# Side-chain swaps in a minibinder against a sigma-70 factor

The target is a sigma-70 family sigma factor from Lapidilactobacillus, one of the proteins that direct bacterial RNA polymerase to promoters.

Target sequence: MEEVELIARLRAQDEAALTELVISYGGFINQVILHNLPNDFQRDFTEDIANRCFYQVWMHIGQYDADKGTFKNWLSAIVKHQTIDYQRGLKATTKAISLDKVIVPTPPVTEELDYDKLFASLSKTEQQVFMLFYRDDYLPEEIAKKMRMRRLTVYKHLSRGRKKLQEEGVFHGYFN

Starting minibinder, 75 residues: MSSFERIYAIFLRVMARIGFTTRAYQEVLDNVLKTITNPSEEFLEELESIANNYHRDIVFAERLRRVVRRLRRRR

The site is mostly helical. Target residues L18, F54, Y55, W58 and M59 form a hydrophobic patch, bordered by polar Q13, E15, D48, N51 and R52. The starting binder covers it with helices 1 and 2 and their connecting loop. All structures and binding outcomes here come from computation, and none has been measured.

## Round 1: I10→Q

Following I10→Q, the complex shows severely impaired predicted binding. In helix 1, the isoleucine rests against target E15 and W58, whereas the variant cannot be placed reliably. A polar amide is probably a poor partner for the tryptophan ring.

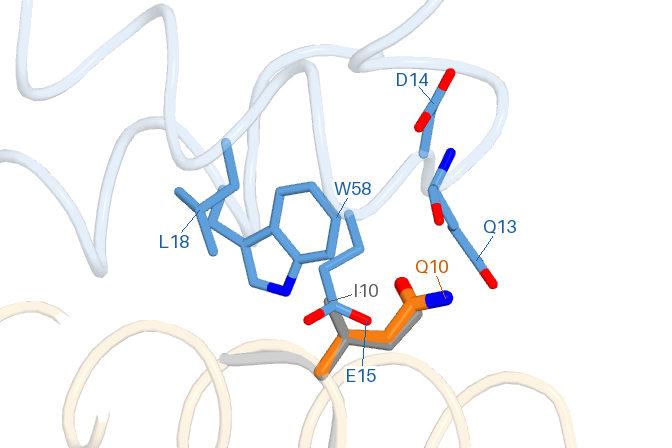
I10→Q laid onto the earlier pose near target E15 and W58, with the old side chain gray, the new one orange and target residues blue. Dashes in these pictures mark polar contacts in a single prediction; only those that persist from model to model count as bonds in the text.

## Round 2: R23→M and R70→K

The predicted consequence of R23→M with R70→K is stronger binding, and both carry forward. In helix 2, R23 only grazes the target, while methionine, in a shifted pose, settles against target D48, F133, Y155 and L158. Binder K70 brushes target D137, and other helix 4 residues reach target L113 and F133. The added packing may help, but neither swap is tested alone.

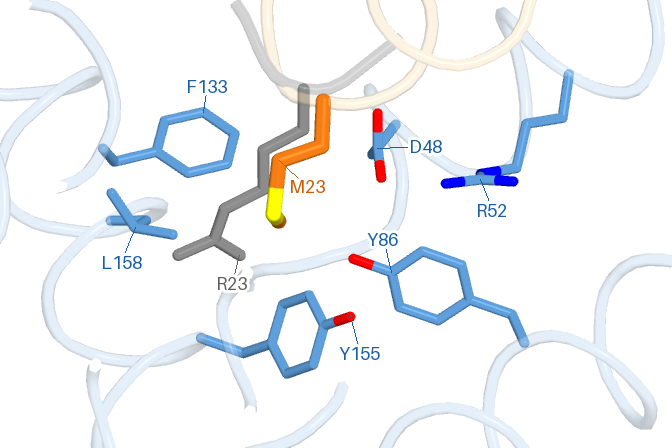
R23→M, with the old binder laid onto the new pose, near target D48, F133, Y155 and L158.

## Round 3: T21→S and I58→R

The model suggests that T21→S with I58→R leaves affinity about where it was, so neither is kept. The loop serine hydrogen-bonds to target R162, which threonine only skims. In helix 4, arginine keeps the contact with target L113 but loses L118 and a backbone bond to V170. Gains and losses may cancel.

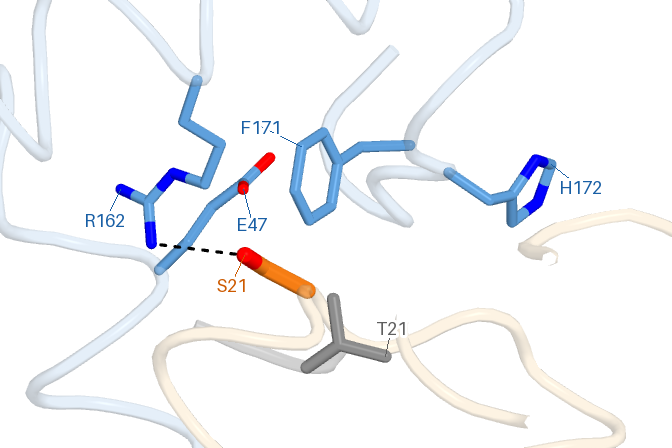
T21→S near target E47 and R162.

## Round 4: I58→V and R66→K

Following I58→V and R66→K, predicted binding is essentially unchanged, and the best design so far stands. Valine retains only target L113. Lysine still bonds to the backbone of target R135 but gives up Y115, Y134 and the D137 salt bridge. These lost helix 4 contacts seem to contribute little.

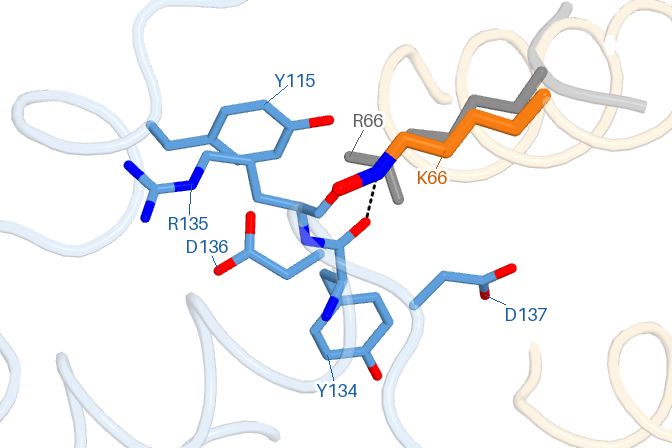
R66→K near target Y115, R135 and D137.

## Round 5: F11→L

The computed consequence of F11→L is greatly weakened binding. From helix 1, the phenylalanine nestles among target L18, F54, Y55 and W58; with leucine, no convincing binding mode emerges. Hydrophobicity alone appears insufficient in this aromatic pocket, which probably needs the larger, flat ring.

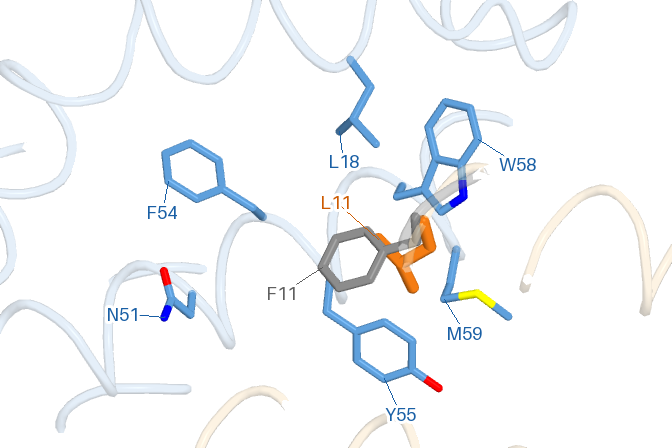
F11→L laid onto the earlier pose, among target L18, F54, Y55 and W58.

## Round 6: R73→E

The model suggests that R73→E leaves affinity much as before, and arginine stays. Neither side chain makes a lasting target contact from this end of helix 4, which may be why reversing the charge is tolerated.

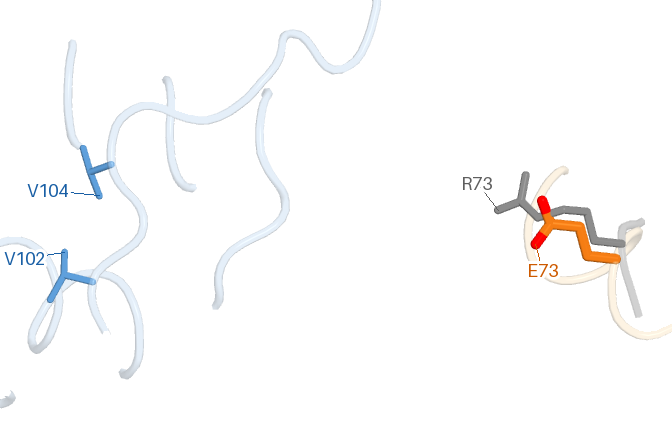
R73→E with target V102 and V104.

## Round 7: M23→R, V28→S and I58→R

Following M23→R, V28→S and I58→R, the modelled complex shows impaired binding. The pose moves, binder R23 forms a salt bridge with target D48, and binder R58 lies against target E111. In helix 2, serine loses valine's contact with target Y55, and binder N31 loses its hydrogen bond to the same tyrosine. A looser hold on Y55 is a plausible cause, though the swaps are not separated.

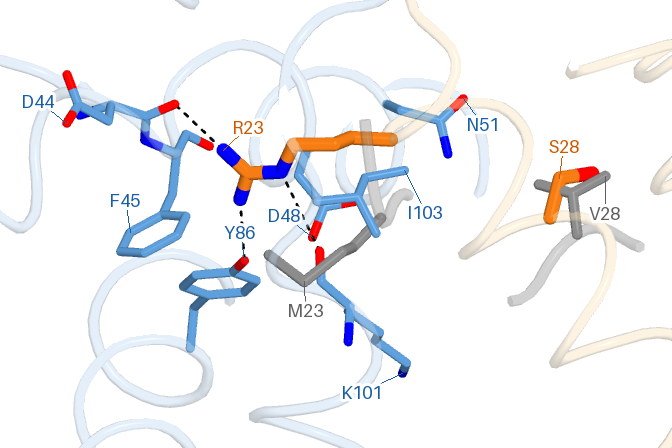
M23→R and V28→S with target F45, D48, N51 and Y86.

## Round 8: F60→K

The predicted consequence of F60→K is strengthened binding, making this the best design so far. Neither residue at this helix 4 position steadily touches the target, so local contacts do not explain the gain. The effect may be indirect: the pose adjusts, binder F4 meets target M59, and binder Y8 and T21 gain hydrogen bonds to target Y55 and N51, respectively.

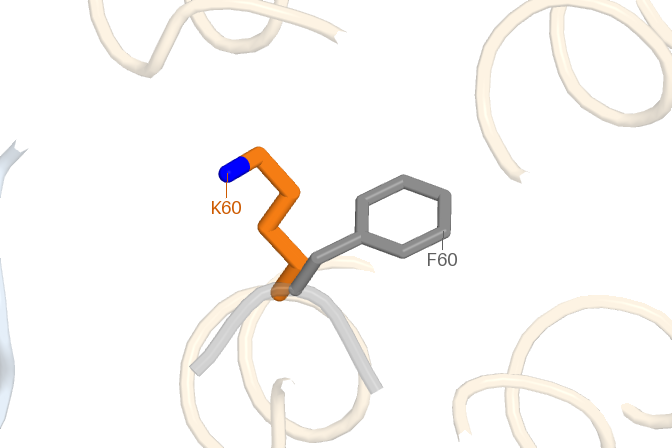
F60→K, with no target residue close enough to draw.

## Round 9: N31→Y

The model suggests that N31→Y leaves affinity far lower than before. The helix 2 asparagine both touches target Y55 and hydrogen-bonds to it; tyrosine keeps the contact without the bond. Binder F4 and R63 also lose packing against the target. A compact amide seems to fit here better than a bulky ring.

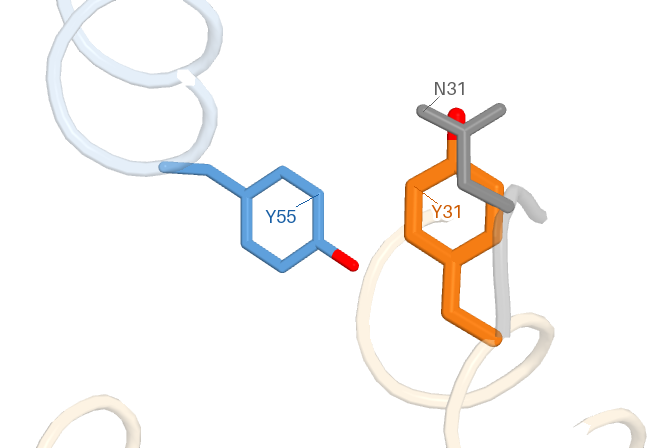
N31→Y beside target Y55.

## Round 10: I7→K

Following I7→K, computed binding is about the same, and the swap is not adopted in this round. In helix 1, lysine gives up isoleucine's packing against target W58, keeps Q13 and M59, and adds a hydrogen bond to the M59 backbone. Its long aliphatic stem and polar tip plausibly make an even trade.

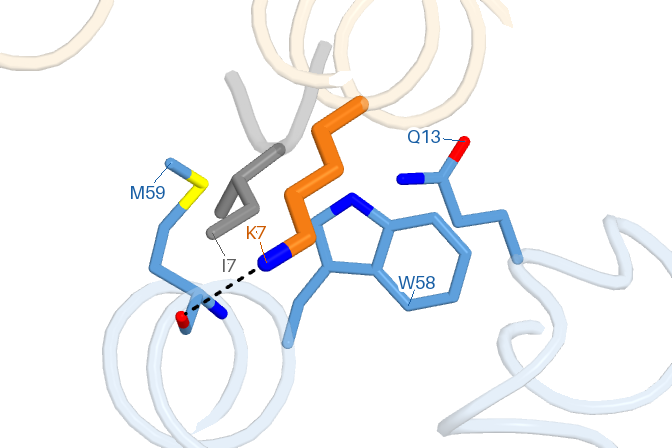
I7→K beside target Q13, W58 and M59.

## Round 11: A24→E and E62→R

The expected consequence of A24→E with E62→R is much weaker binding. Binder A24 sits against target N51, its backbone bonded to D48, while binder E62 has no stable contact. The variant finds no reliable pose. I suspect crowding and repulsion between the new glutamate and target D48, although E62→R could contribute.

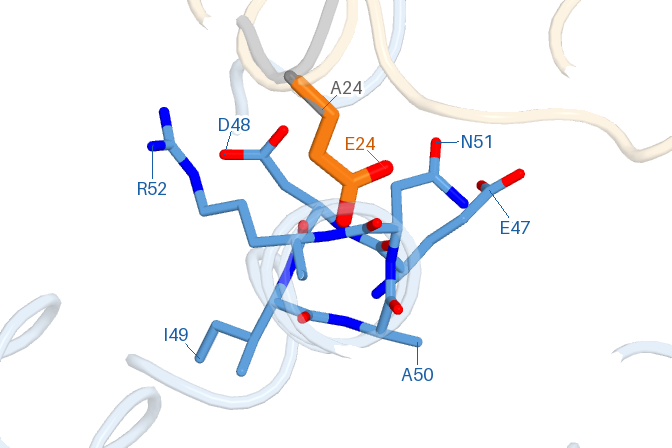
A24→E laid onto the earlier pose near target E47, D48 and N51.

## Round 12: R6→L and F11→R

The model suggests that R6→L with F11→R leaves affinity far lower, with no dependable placement. Binder R6 only skims target Q13, whereas binder F11 fills the aromatic pocket. Burying a charge there is the likelier problem, given that even leucine fares badly.

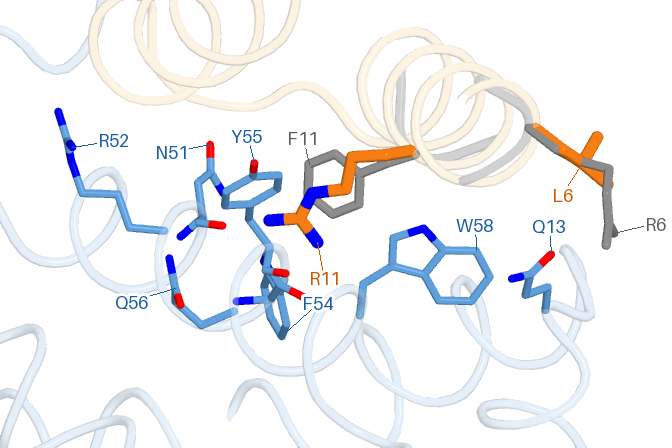
F11→R and R6→L laid onto the earlier pose near target Q13, F54, Y55 and W58.

## Round 13: R17→M, V59→L and R66→L

Following R17→M, V59→L and R66→L, predicted binding is severely impaired and the pose becomes uncertain. Beforehand, binder R17 pairs with target E15, binder V59 touches target Y134 and F175, and binder R66 touches target D137. Methionine cannot replace the E15 salt bridge, which may matter, but any of these swaps could share the blame.

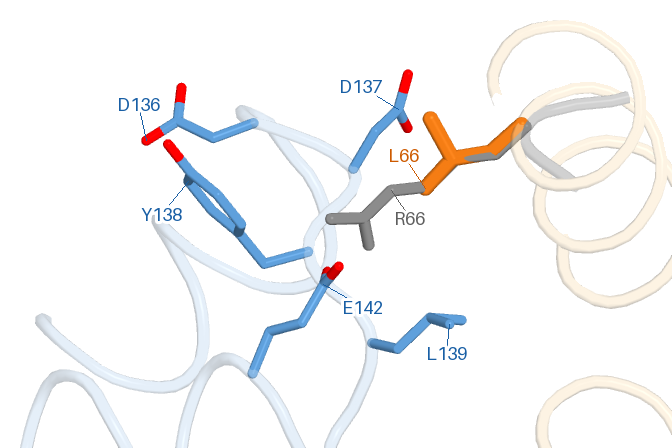
R66→L laid onto the earlier pose near target D136 and D137.

## Round 14: E27→A

The modelled consequence of E27→A is roughly preserved binding, and the best design so far is unchanged. Alanine removes the salt bridge from helix 2 to target R52, and the binder repositions. Perhaps that ion pair gains little over leaving both charges solvated.

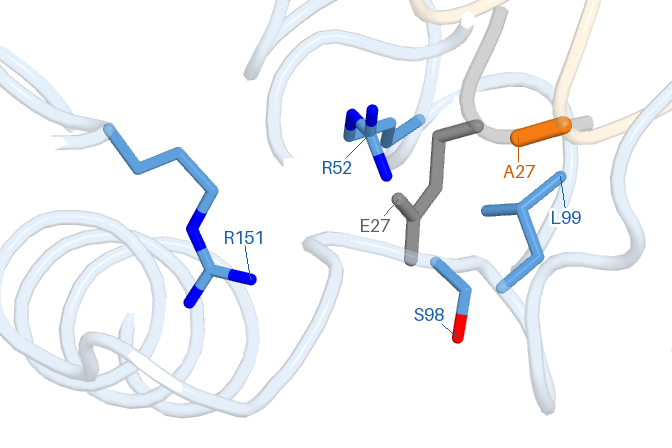
E27→A near target R52 and L99.

## Round 15: V14→L, V28→S and R56→N

The model suggests that V14→L, V28→S and R56→N leave affinity much lower, without a trustworthy pose. Binder V14 fits against target E15 and L18, binder V28 against target Y55, and the binder's loop residue R56 has no regular partner. Leucine may overfill one spot while serine strips packing from another, but their effects cannot be separated.

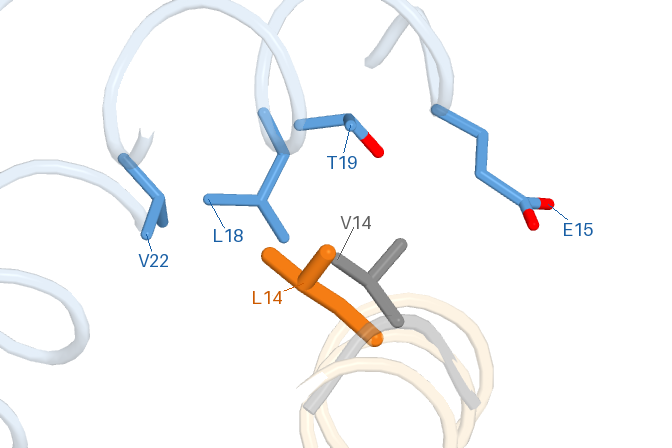
V14→L laid onto the earlier pose near target E15, L18, T19 and V22.

## Round 16: I7→K, T22→S and M23→R

Following I7→K, T22→S and M23→R, the complex shows improved predicted binding, and all three carry forward. Binder K7 again bonds to the backbone of target M59. In helix 2, S22 brushes target D137 where threonine has no stable contact, and R23 exchanges methionine's contact with target Y155 for glancing ones with D48 and Y86. Since I7→K alone is neutral, the gain presumably involves the other swaps or the accompanying change of pose. The contacts do not explain it.

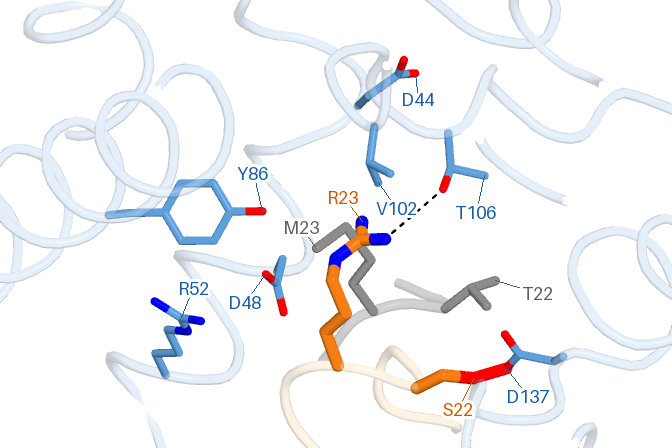
M23→R and T22→S near target D48, Y86 and D137.

## Round 17: R13→N, R17→K and T21→L

The predicted consequence of R13→N, R17→K and T21→L is sharply weakened binding. Binder K17 preserves its salt bridge to target E15, but N13 offers only a hydrogen bond in place of the other bridge. In the loop, leucine forfeits threonine's hydrogen bonds to target D48 and N51, and the pose moves. Either polar loss could be responsible.

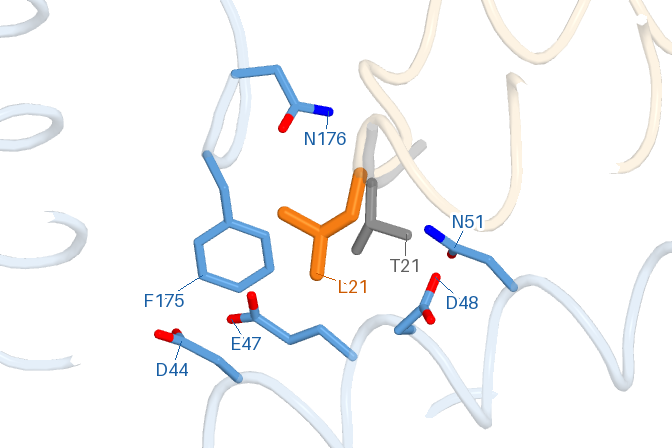
T21→L, with the old binder laid onto the new pose, near target E47, D48 and N51.

## Round 18: K7→L and I10→T

The model suggests that K7→L with I10→T leaves affinity far lower than before. In an altered pose, leucine loses the bond to target M59 but lies against W58, much as isoleucine does. Threonine still touches target E15 and W58 but loses Q13. Position 10 is the stronger suspect, because polar glutamine also fares badly there, though this pairing cannot prove it.

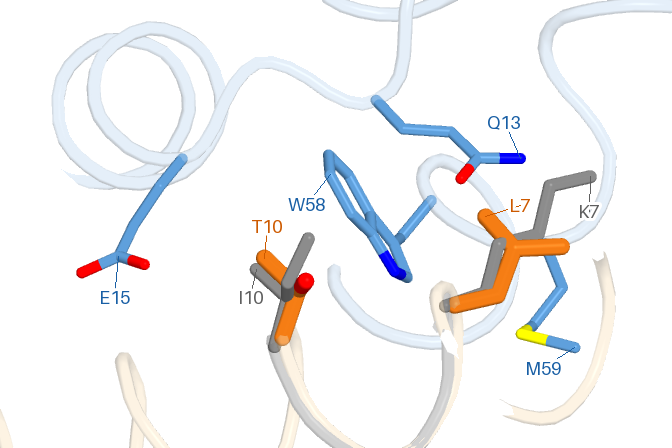
K7→L and I10→T, with the old binder laid onto the new pose, near target Q13, E15, W58 and M59.

## The overall best design and what the target favors

The round 16 design is best overall, with predicted binding far better than the start. It carries I7→K, T22→S, F60→K and R70→K, with position 23 back to arginine.

Final sequence: MSSFERKYAIFLRVMARIGFTSRAYQEVLDNVLKTITNPSEEFLEELESIANNYHRDIVKAERLRRVVRKLRRRR

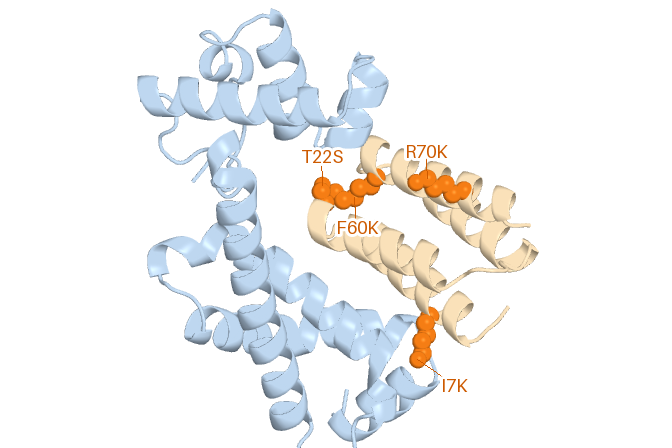
The final complex, with the target pale blue, the binder pale orange and side chains that differ from the start as orange spheres.

The predictions favor a hydrophobic face on binder helix 1: aromatic F11 in the pocket, nonpolar I10 against target W58 and, less certainly, compact V14 against target L18. Position 7 accepts isoleucine or lysine. Target Y55 appears best served by a hydrogen bond from binder N31, with Y8 and V28 packed alongside.

Combined swaps suggest keeping binder R13 and R17 opposite target E15, and a small hydroxyl side chain at position 21 and alanine at 24 near target D48 and N51. The binder's E27 salt bridge and several helix 4 contacts look dispensable, although lysine at 60 is favored without a steady contact of its own. The changes to avoid, on these predictions, are polarity in the hydrophobic face, loss of the ring at 11, a bulky ring at 31 and, probably, an acid beside target D48.